Designing a nanobody against peptide-methionine (R)-S-oxide reductase

A site that mixes aromatic rings with charged and polar groups poses a double problem: a binder has to cover the greasy surfaces while replacing the hydrogen bonds that buried polar atoms once made with water. Our target, a bacterial peptide-methionine (R)-S-oxide reductase, presents such a mixture across its strands and loops. Every structure and binding outcome described here comes from computational prediction, and none has been measured.

Target sequence: MREHILVPPTPTTTSSTASSSSMLFGSPSTTEIEWKNLLPPKTYHIMREAGTERPFSNPLNSEKRAGTYVSADCGEPLFRSEQKYHSGTGWPSFWAPINSEAVKLDEDTSIPFQPRTEVITSKCGGHLGHVFDDGPEPTGKRYCINGAALRFIPDPVASSTSSTIGL

Starting nanobody: QVKLEESGGGLVQAGRSLRLSCAASEHTFSFYNVGWFRQAPGKERESVAVISSNGSSTSYADSVKGRFTISRDNAKKTLYLQMNSLKPEDTAVYYCAAQILGPSSEISWGQGTQVTVSS

The predicted pose of the binder on its target:
């Protein structure tokens, strides 16, 4: 008869290291499970499930600093601050994207309120919002974009010269 | 979401008229496409009439063309449906619906108002 020696199970110690993540982005190969873990829940719902953001709920609606609006999914530049304007709708509004390749336009056939033109990110296919023909010059377009689908990167400010005492 | 409240429904004789109203809670009402929908018992909800945000474009179901008129007053944040020459087939719960000219495709619905047309 073999003697059995009961060995207590080795405890698996899982150290949770505090994660710092601020500008993590996905890629065109990112799976939906990975998107759900990568994106804030509201951003995931909006960009991957074509969800709704309440008007006047996102601070980027009133953002006025110089800078670039990048997509929250793949970090691609989408709009510049110079293209942003106050539309009164309660969502960030732009009269043009940063370039013609930044976004893709698809027809949105919503029965019964037809038709509208959906705006999606070119690289990762994230839902951004819709474009309308009621915008200002020079394009006449209003790109009406969910703020939760954007991240704002301010332009660098010039470094102030420290007044250091020299002799 | 915009809150929508219908009023003006009731019991009415065939051939008569009724006017429905829908009050919206949002000062941005002028950025909504809005419309009237109806659902008869045991049937699917159907579009009756829709009107664009600035009122420049309207569309009607074939069954109501020439009898119903949709209109809006953006200053009062109110949508209307004038229903003339009512028929028993118009009996339904009538719903106000709104879709903002914004980033989402979602539709806001009112609670509905009953219209009953007696023969």
């Amino acid at each position: 008869m073999r003697e059995h020696i009961l060995v207590p199970p080795t405890p698996t110690t899982t150290s949770s290291t505090a994660s710092s993540s601020s500008m993590l982005f996905g890629s065109p190969s990112t799976t939906e499970i990975e998107w759900k873990n990568l994106l804030p829940p509201k951003t995931y719902h909006i960009m991957r499930e074509a969800g709704t953001e309440r008007p006047f709920s996102n601070p980027l609606n009133s953002e006025k600093r110089a800078g670039t609006y990048v997509s929250a999914d793949c970090g691609e530049p989408l709009f510049r601050s110079e293209q942003k304007y106050h539309s009164g709708t309660g969502w960030p509004s732009f009269w043009a994207p940063i370039n013609s390749e930044a976004v893709k336009l698809d027809e949105d056939t919503s029965i019964p309120f037809q038709p509208r033109t959906e705006v999606i990110t070119s690289k990762c296919g994230g839902h951004l919002g819709h474009v309308f023909d009621d915008g200002p010059e020079p394009t006449g377009k209003r790109y009406c974009i969910n703020g939760a689908a954007l991240r704002f990167i301010p332009d660098p400010v010039a470094s102030s010269t420290s007044s250091t005492i020299g002799l | 979401q915009v809150k929508l409240e219908e009023s003006g429904g009731g019991l009415v004789q065939a051939g008569r008229s009724l006017r429905l109203s829908c009050a919206a809670s949002e000062h941005t009402f002028s950025f909504y496409n809005v419309g009237w929908f109806r659902q008869a018992p045991g049937k699917e909800r159907e579009s009756v009439a829709v009107i664009s945000s600035n009122g420049s474009s309207t569309s009607y179901a074939d069954s109501v063309k020439g009898r119903f008129t949709i209109s809006r007053d953006n200053a009062k944040k109110t949508l209307y449906l004038q229903m003339n020459s009512l028929k028993p087939e118009d009996t339904a719960v009538y719903y106000c619906a709104a879709q903002i000219l914004g980033p989402s495709s979602e539709i806001s619905w009112g609670q509905g108002t009953q219209v009953t047309v007696s023969s």

Residues are numbered sequentially along each chain, with no antibody numbering scheme. Each mutant is made from, and compared with, the best design so far, called the baseline. Mutations are always in the nanobody.

1. We change serine 104 to proline in CDR3, the third binding loop. Ser104 rests against target Thr52, and its backbone hydrogen-bonds to target Arg116. Computed binding goes down. The mutant cannot be placed reliably on the target; proline may force an unsuitable bend in the loop.

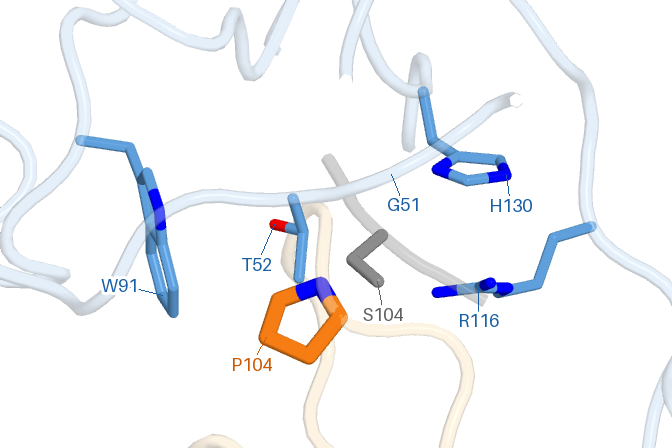
Serine 104 to proline near target Thr52 and Arg116, with the old side chain gray, the new one orange and target residues blue. These views use one predicted model apiece and draw its polar contacts as dashes; the text counts only contacts that most of the models share.

2. This mutant combines leucine 101 to valine with glutamate 106 to aspartate, both in CDR3. Leu101 contacts target Phe132 and makes a backbone hydrogen bond to target Arg142, while Glu106 lies against target Thr52. The pair is predicted to bind more weakly. Its contacts are uncertain, but both side chains are shorter, and either might fall short of its partner.

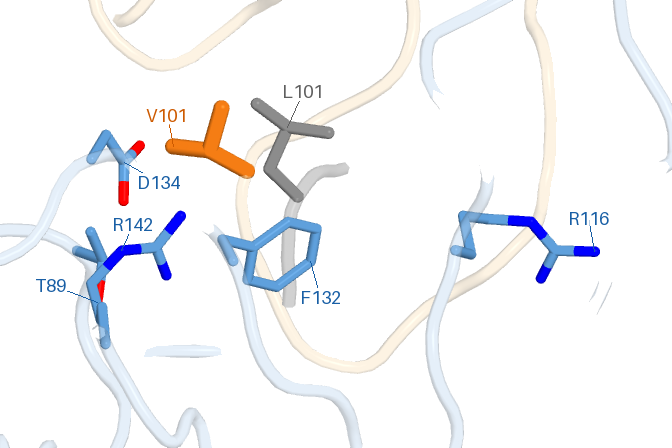
Leucine 101 to valine, with target Phe132, Asp134 and Arg142.

3. Serine 104 to arginine comes with serine 105 to aspartate. Ser104 touches target Thr52 and Arg116, and Ser105 hydrogen-bonds to target Asp108 and Arg116. The combination is computed to be unfavorable, and no dependable complex emerges. Arginine may be too bulky, or the new aspartate may repel target Asp108.

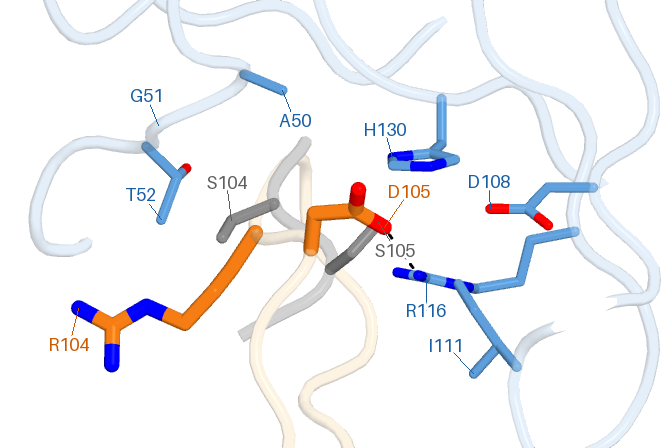
Serine 104 to arginine and serine 105 to aspartate, near target Thr52, Asp108 and Arg116.

4. In CDR1 we change valine 34 to histidine. Val34 only grazes target Phe113. Computed binding is essentially unchanged, and the starting design remains the baseline. Histidine makes the same marginal contact, which suggests that this position contributes little to the interface.

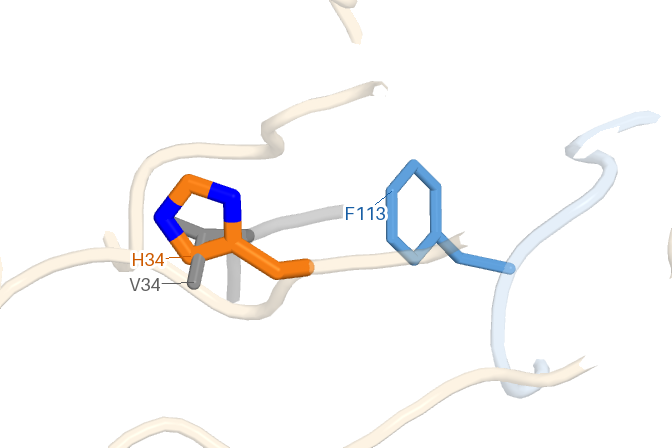
Valine 34 to histidine beside target Phe113.

5. Threonine 28 to arginine in CDR1 accompanies glutamine 99 to aspartate in CDR3. Thr28 has no consistent contact with the target, whereas Gln99 lies against target Phe113 and Arg116. Computed binding goes up, and both mutations enter the baseline. Asp99 keeps the Phe113 contact and forms a salt bridge with Arg116, while Arg28 brushes target Phe56 and Gly88. Nanobody Ser104 also gains a hydrogen bond to the backbone of target Gly51. Charge pairing is a tempting explanation, but this mutant cannot separate the effects of its mutations.

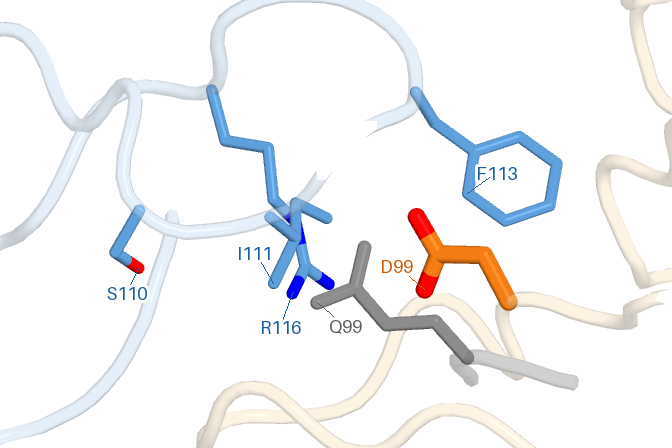
Glutamine 99 to aspartate, with target Ile111, Phe113 and Arg116.

6. The mutation is valine 50 to isoleucine, in CDR2, where Val50 sits against target Phe113. Predicted binding holds about level, so the baseline keeps valine. Isoleucine meets the same ring, while the hydrogen bond from nanobody Ser104 to target Gly51 disappears. Either branched hydrophobic side chain seems adequate here.

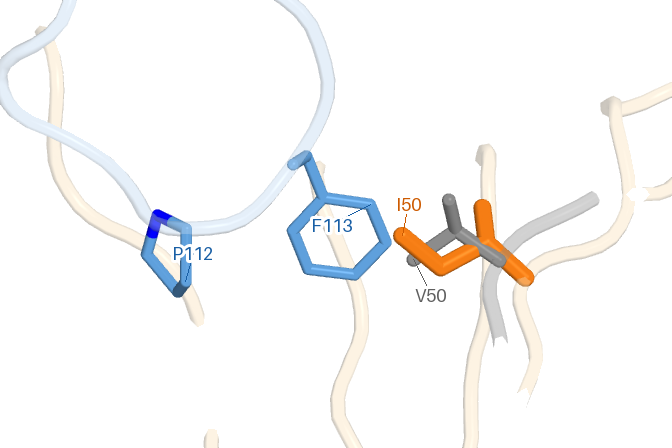
Valine 50 to isoleucine next to target Pro112 and Phe113.

7. Now we change aspartate 99 to alanine. Asp99 touches target Phe113 and pairs with the charge of target Arg116. Computed binding hardly moves, and Asp99 stays. Ala99 contacts target Ile111 and Phe113, and its backbone hydrogen-bonds to target Gln114. Other contacts shift too: nanobody Pro103, for example, trades its backbone hydrogen bonds with target His127 and His130 for bonding to Thr52. The salt bridge thus appears dispensable, perhaps because new contacts compensate. The gain in mutant 5 could also reflect adding Arg28 or removing glutamine.

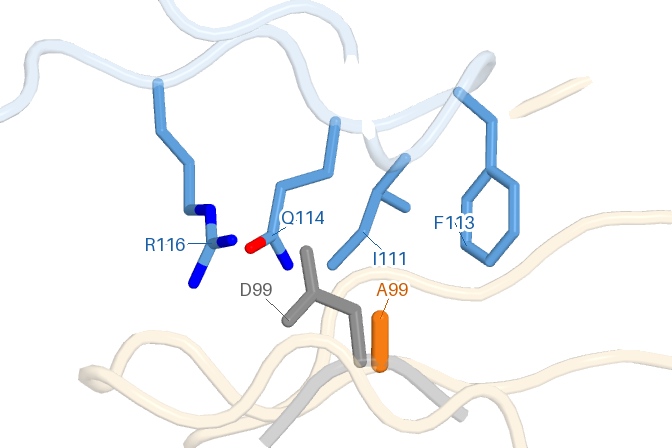
Aspartate 99 to alanine among target Ile111, Phe113, Gln114 and Arg116.

8. Leucine 101 to phenylalanine is paired with glycine 102 to aspartate. Leu101 leans on target Phe132, and the Gly102 backbone hydrogen-bonds to target Arg116. This mutant is predicted to bind far more weakly, with no trustworthy placement on the target. The larger ring may not fit, or the loop may need glycine's small size and backbone freedom.

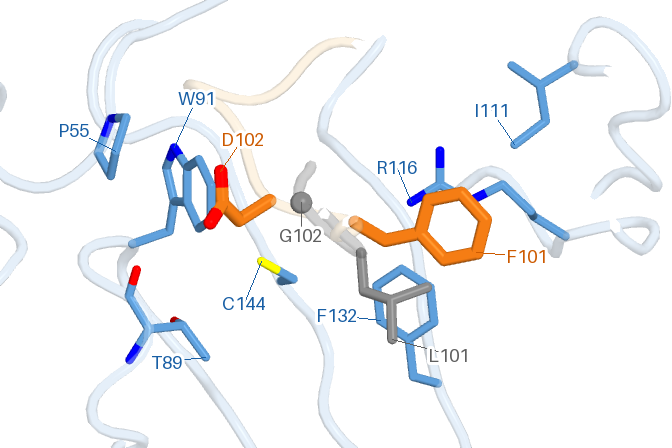
Leucine 101 to phenylalanine and glycine 102 to aspartate, overlaid on the baseline's pose near target Trp91, Arg116 and Phe132.

9. We make two CDR3 mutations, alanine 97 to tryptophan and proline 103 to asparagine. Ala97 touches target Phe113. Pro103 nestles among target Trp91, Cys144, Ile145 and Asn146, with its backbone hydrogen-bonded to target His127 and His130. Computed binding goes down sharply. The new contacts are unresolved; crowding by tryptophan and loss of proline's rigid, nonpolar ring are both plausible causes.

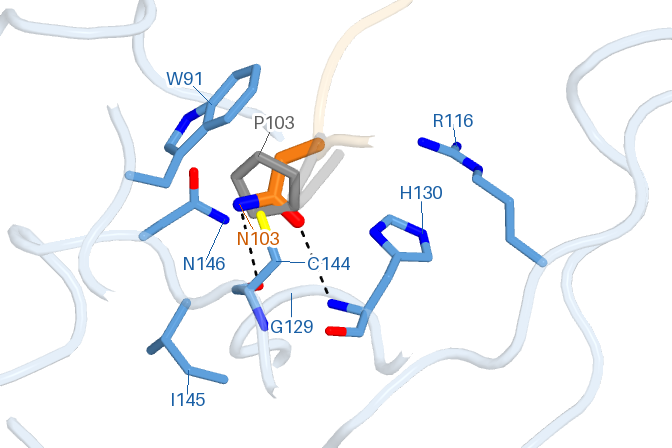
Proline 103 to asparagine, with target Trp91, His130, Cys144 and Asn146.

10. Here we change leucine 101 to proline. The leucine meets target Phe132 through its side chain and target Arg142 through its backbone. The mutation is computed to be strongly unfavorable and leaves the bound arrangement in doubt. Proline has less reach, restricts the backbone and lacks an amide hydrogen, so it probably disturbs both packing and loop shape.

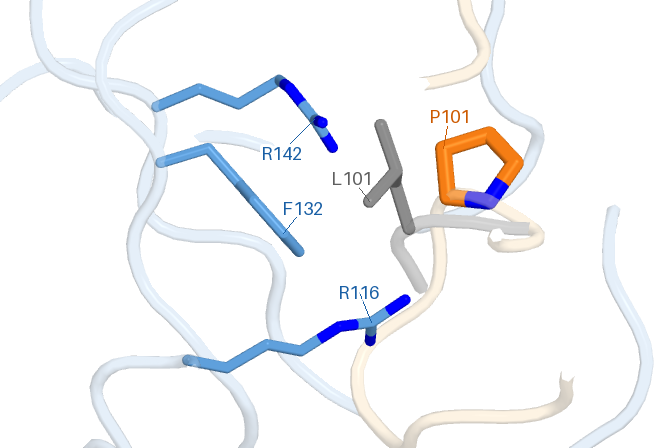
Leucine 101 to proline near target Arg116, Phe132 and Arg142.

11. Arginine 28 to asparagine joins proline 103 to glycine. Arg28 only skims target Phe56 and Gly88, while Pro103 fills the space by target Trp91 and Cys144. Much weaker binding is predicted, without a convincing model of the complex. Given its extensive contacts, losing the proline is the likelier cause, although neither mutation is tested alone.

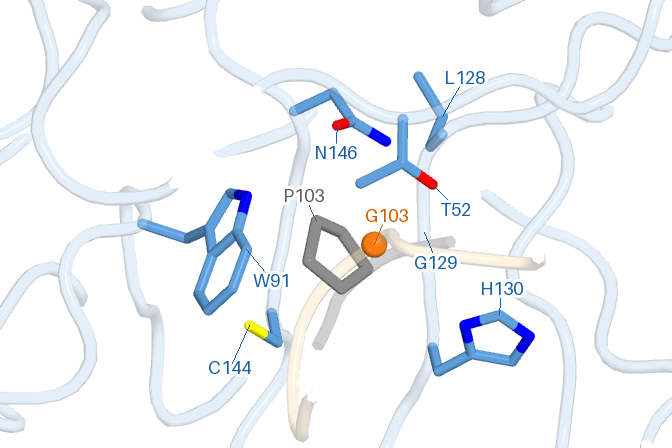
Proline 103 to glycine beside target Trp91, His130 and Cys144.

12. We change serine 104 to leucine. In this baseline, Ser104 touches target Thr52 and hydrogen-bonds to the backbone of target Gly51. Computed binding goes far down. No reliable structure shows why, but leucine's side chain cannot form hydrogen bonds and may cover polar target atoms without satisfying them.

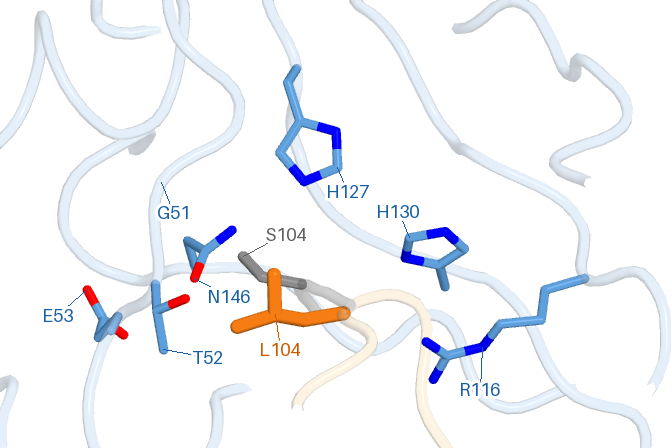
Serine 104 to leucine, overlaid on the baseline's pose near target Gly51, Thr52, His127 and Asn146.

13. We change serine 104 to asparagine, again replacing the residue that contacts target Gly51 and Thr52. The mutant is predicted to bind far more tightly and becomes the baseline. Asn104 preserves those contacts and adds hydrogen bonds to target His127 and Asn146. Nearby, nanobody Ser105 settles against target Arg116 and loses its hydrogen bond to target Asp108. Since asparagine and leucine are similar in size, the benefit probably comes from the amide, which reaches polar partners that serine does not.

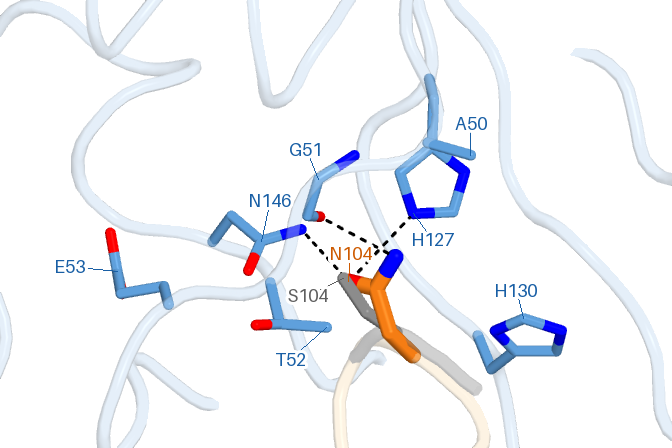
Serine 104 to asparagine among target Gly51, Thr52, His127 and Asn146.

14. Alanine 98 to valine is combined with glycine 102 to glutamine, both in CDR3. Ala98 makes only glancing contact with target Phe113, and the Gly102 backbone bonds to target Arg116. Together they are computed to be highly unfavorable, and the nanobody's position becomes uncertain. As in mutant 8, a side chain at position 102 may distort the loop, but in each case the accompanying mutation could be responsible.

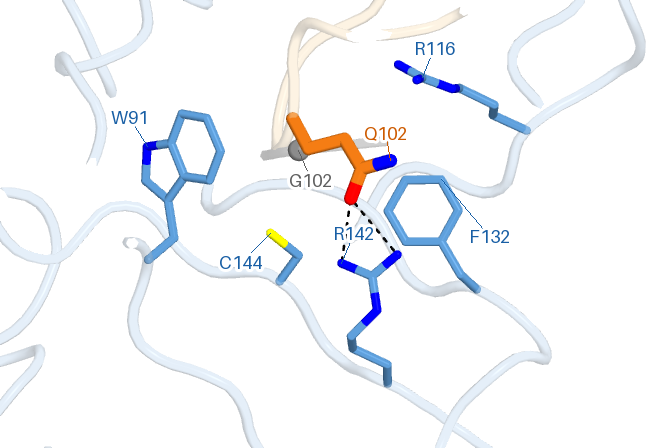
Glycine 102 to glutamine, with target Trp91, Arg116 and Phe132.

15. This mutant carries aspartate 99 to glutamate and asparagine 104 to tyrosine. Asp99 contacts target Phe113 and Arg116, and Asn104 hydrogen-bonds to target Gly51, His127 and Asn146. Computed binding goes down steeply, so neither mutation is kept. The new contacts cannot be assigned. Glutamate preserves the charge at a position that also accepts alanine, so suspicion falls mainly on the bulky tyrosine.

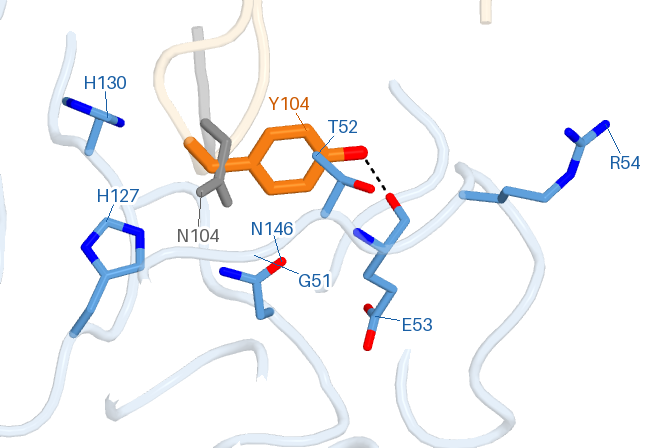
Asparagine 104 to tyrosine near target Gly51, His127 and Asn146.

The best design overall is mutant 13, which carries threonine 28 to arginine, glutamine 99 to aspartate and serine 104 to asparagine. It is predicted to bind far more tightly than the starting nanobody, and its interface is modelled with moderate confidence.

Final nanobody: QVKLEESGGGLVQAGRSLRLSCAASEHRFSFYNVGWFRQAPGKERESVAVISSNGSSTSYADSVKGRFTISRDNAKKTLYLQMNSLKPEDTAVYYCAADILGPNSEISWGQGTQVTVSS

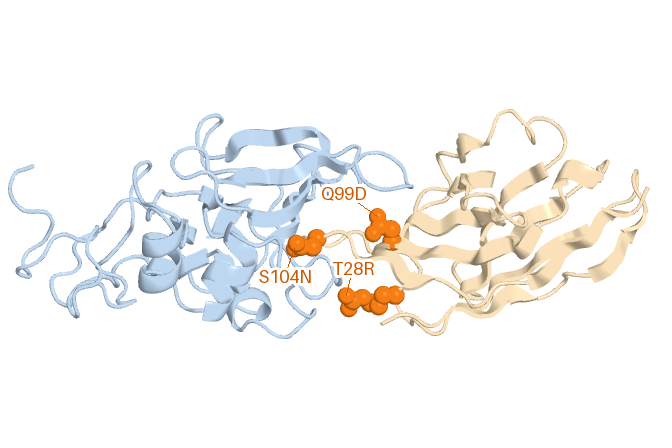
The final complex, with the target pale blue, the nanobody pale orange and the side chains that differ from the start as orange spheres.

What does this target want from a binder? The predictions favor an interface carried by CDR3, with a compact polar amide at position 104 that hydrogen-bonds to target Gly51, His127 and Asn146. Beside it they favor keeping nonpolar side chains: Ile100 and Pro103 against target Trp91, and Leu101 against target Phe132. Gly102 links these residues, and both its backbone and Ser105 hydrogen-bond to target Arg116.

Around target Phe113, nanobody Asn33, Phe37, Val50, Ala97, Asp99 and Ile107 form a largely hydrophobic patch that appears more tolerant. Isoleucine serves about as well at position 50, as does alanine at 99. At the edge, Arg28 hydrogen-bonds to the backbone of target Thr89 in the final model, though its own contribution is unknown.

The predictions argue against proline at position 101 and against proline or leucine at 104. Less directly, through paired mutations, they also discourage replacing Gly102 or Pro103, resizing Leu101, and putting a large side chain at 104.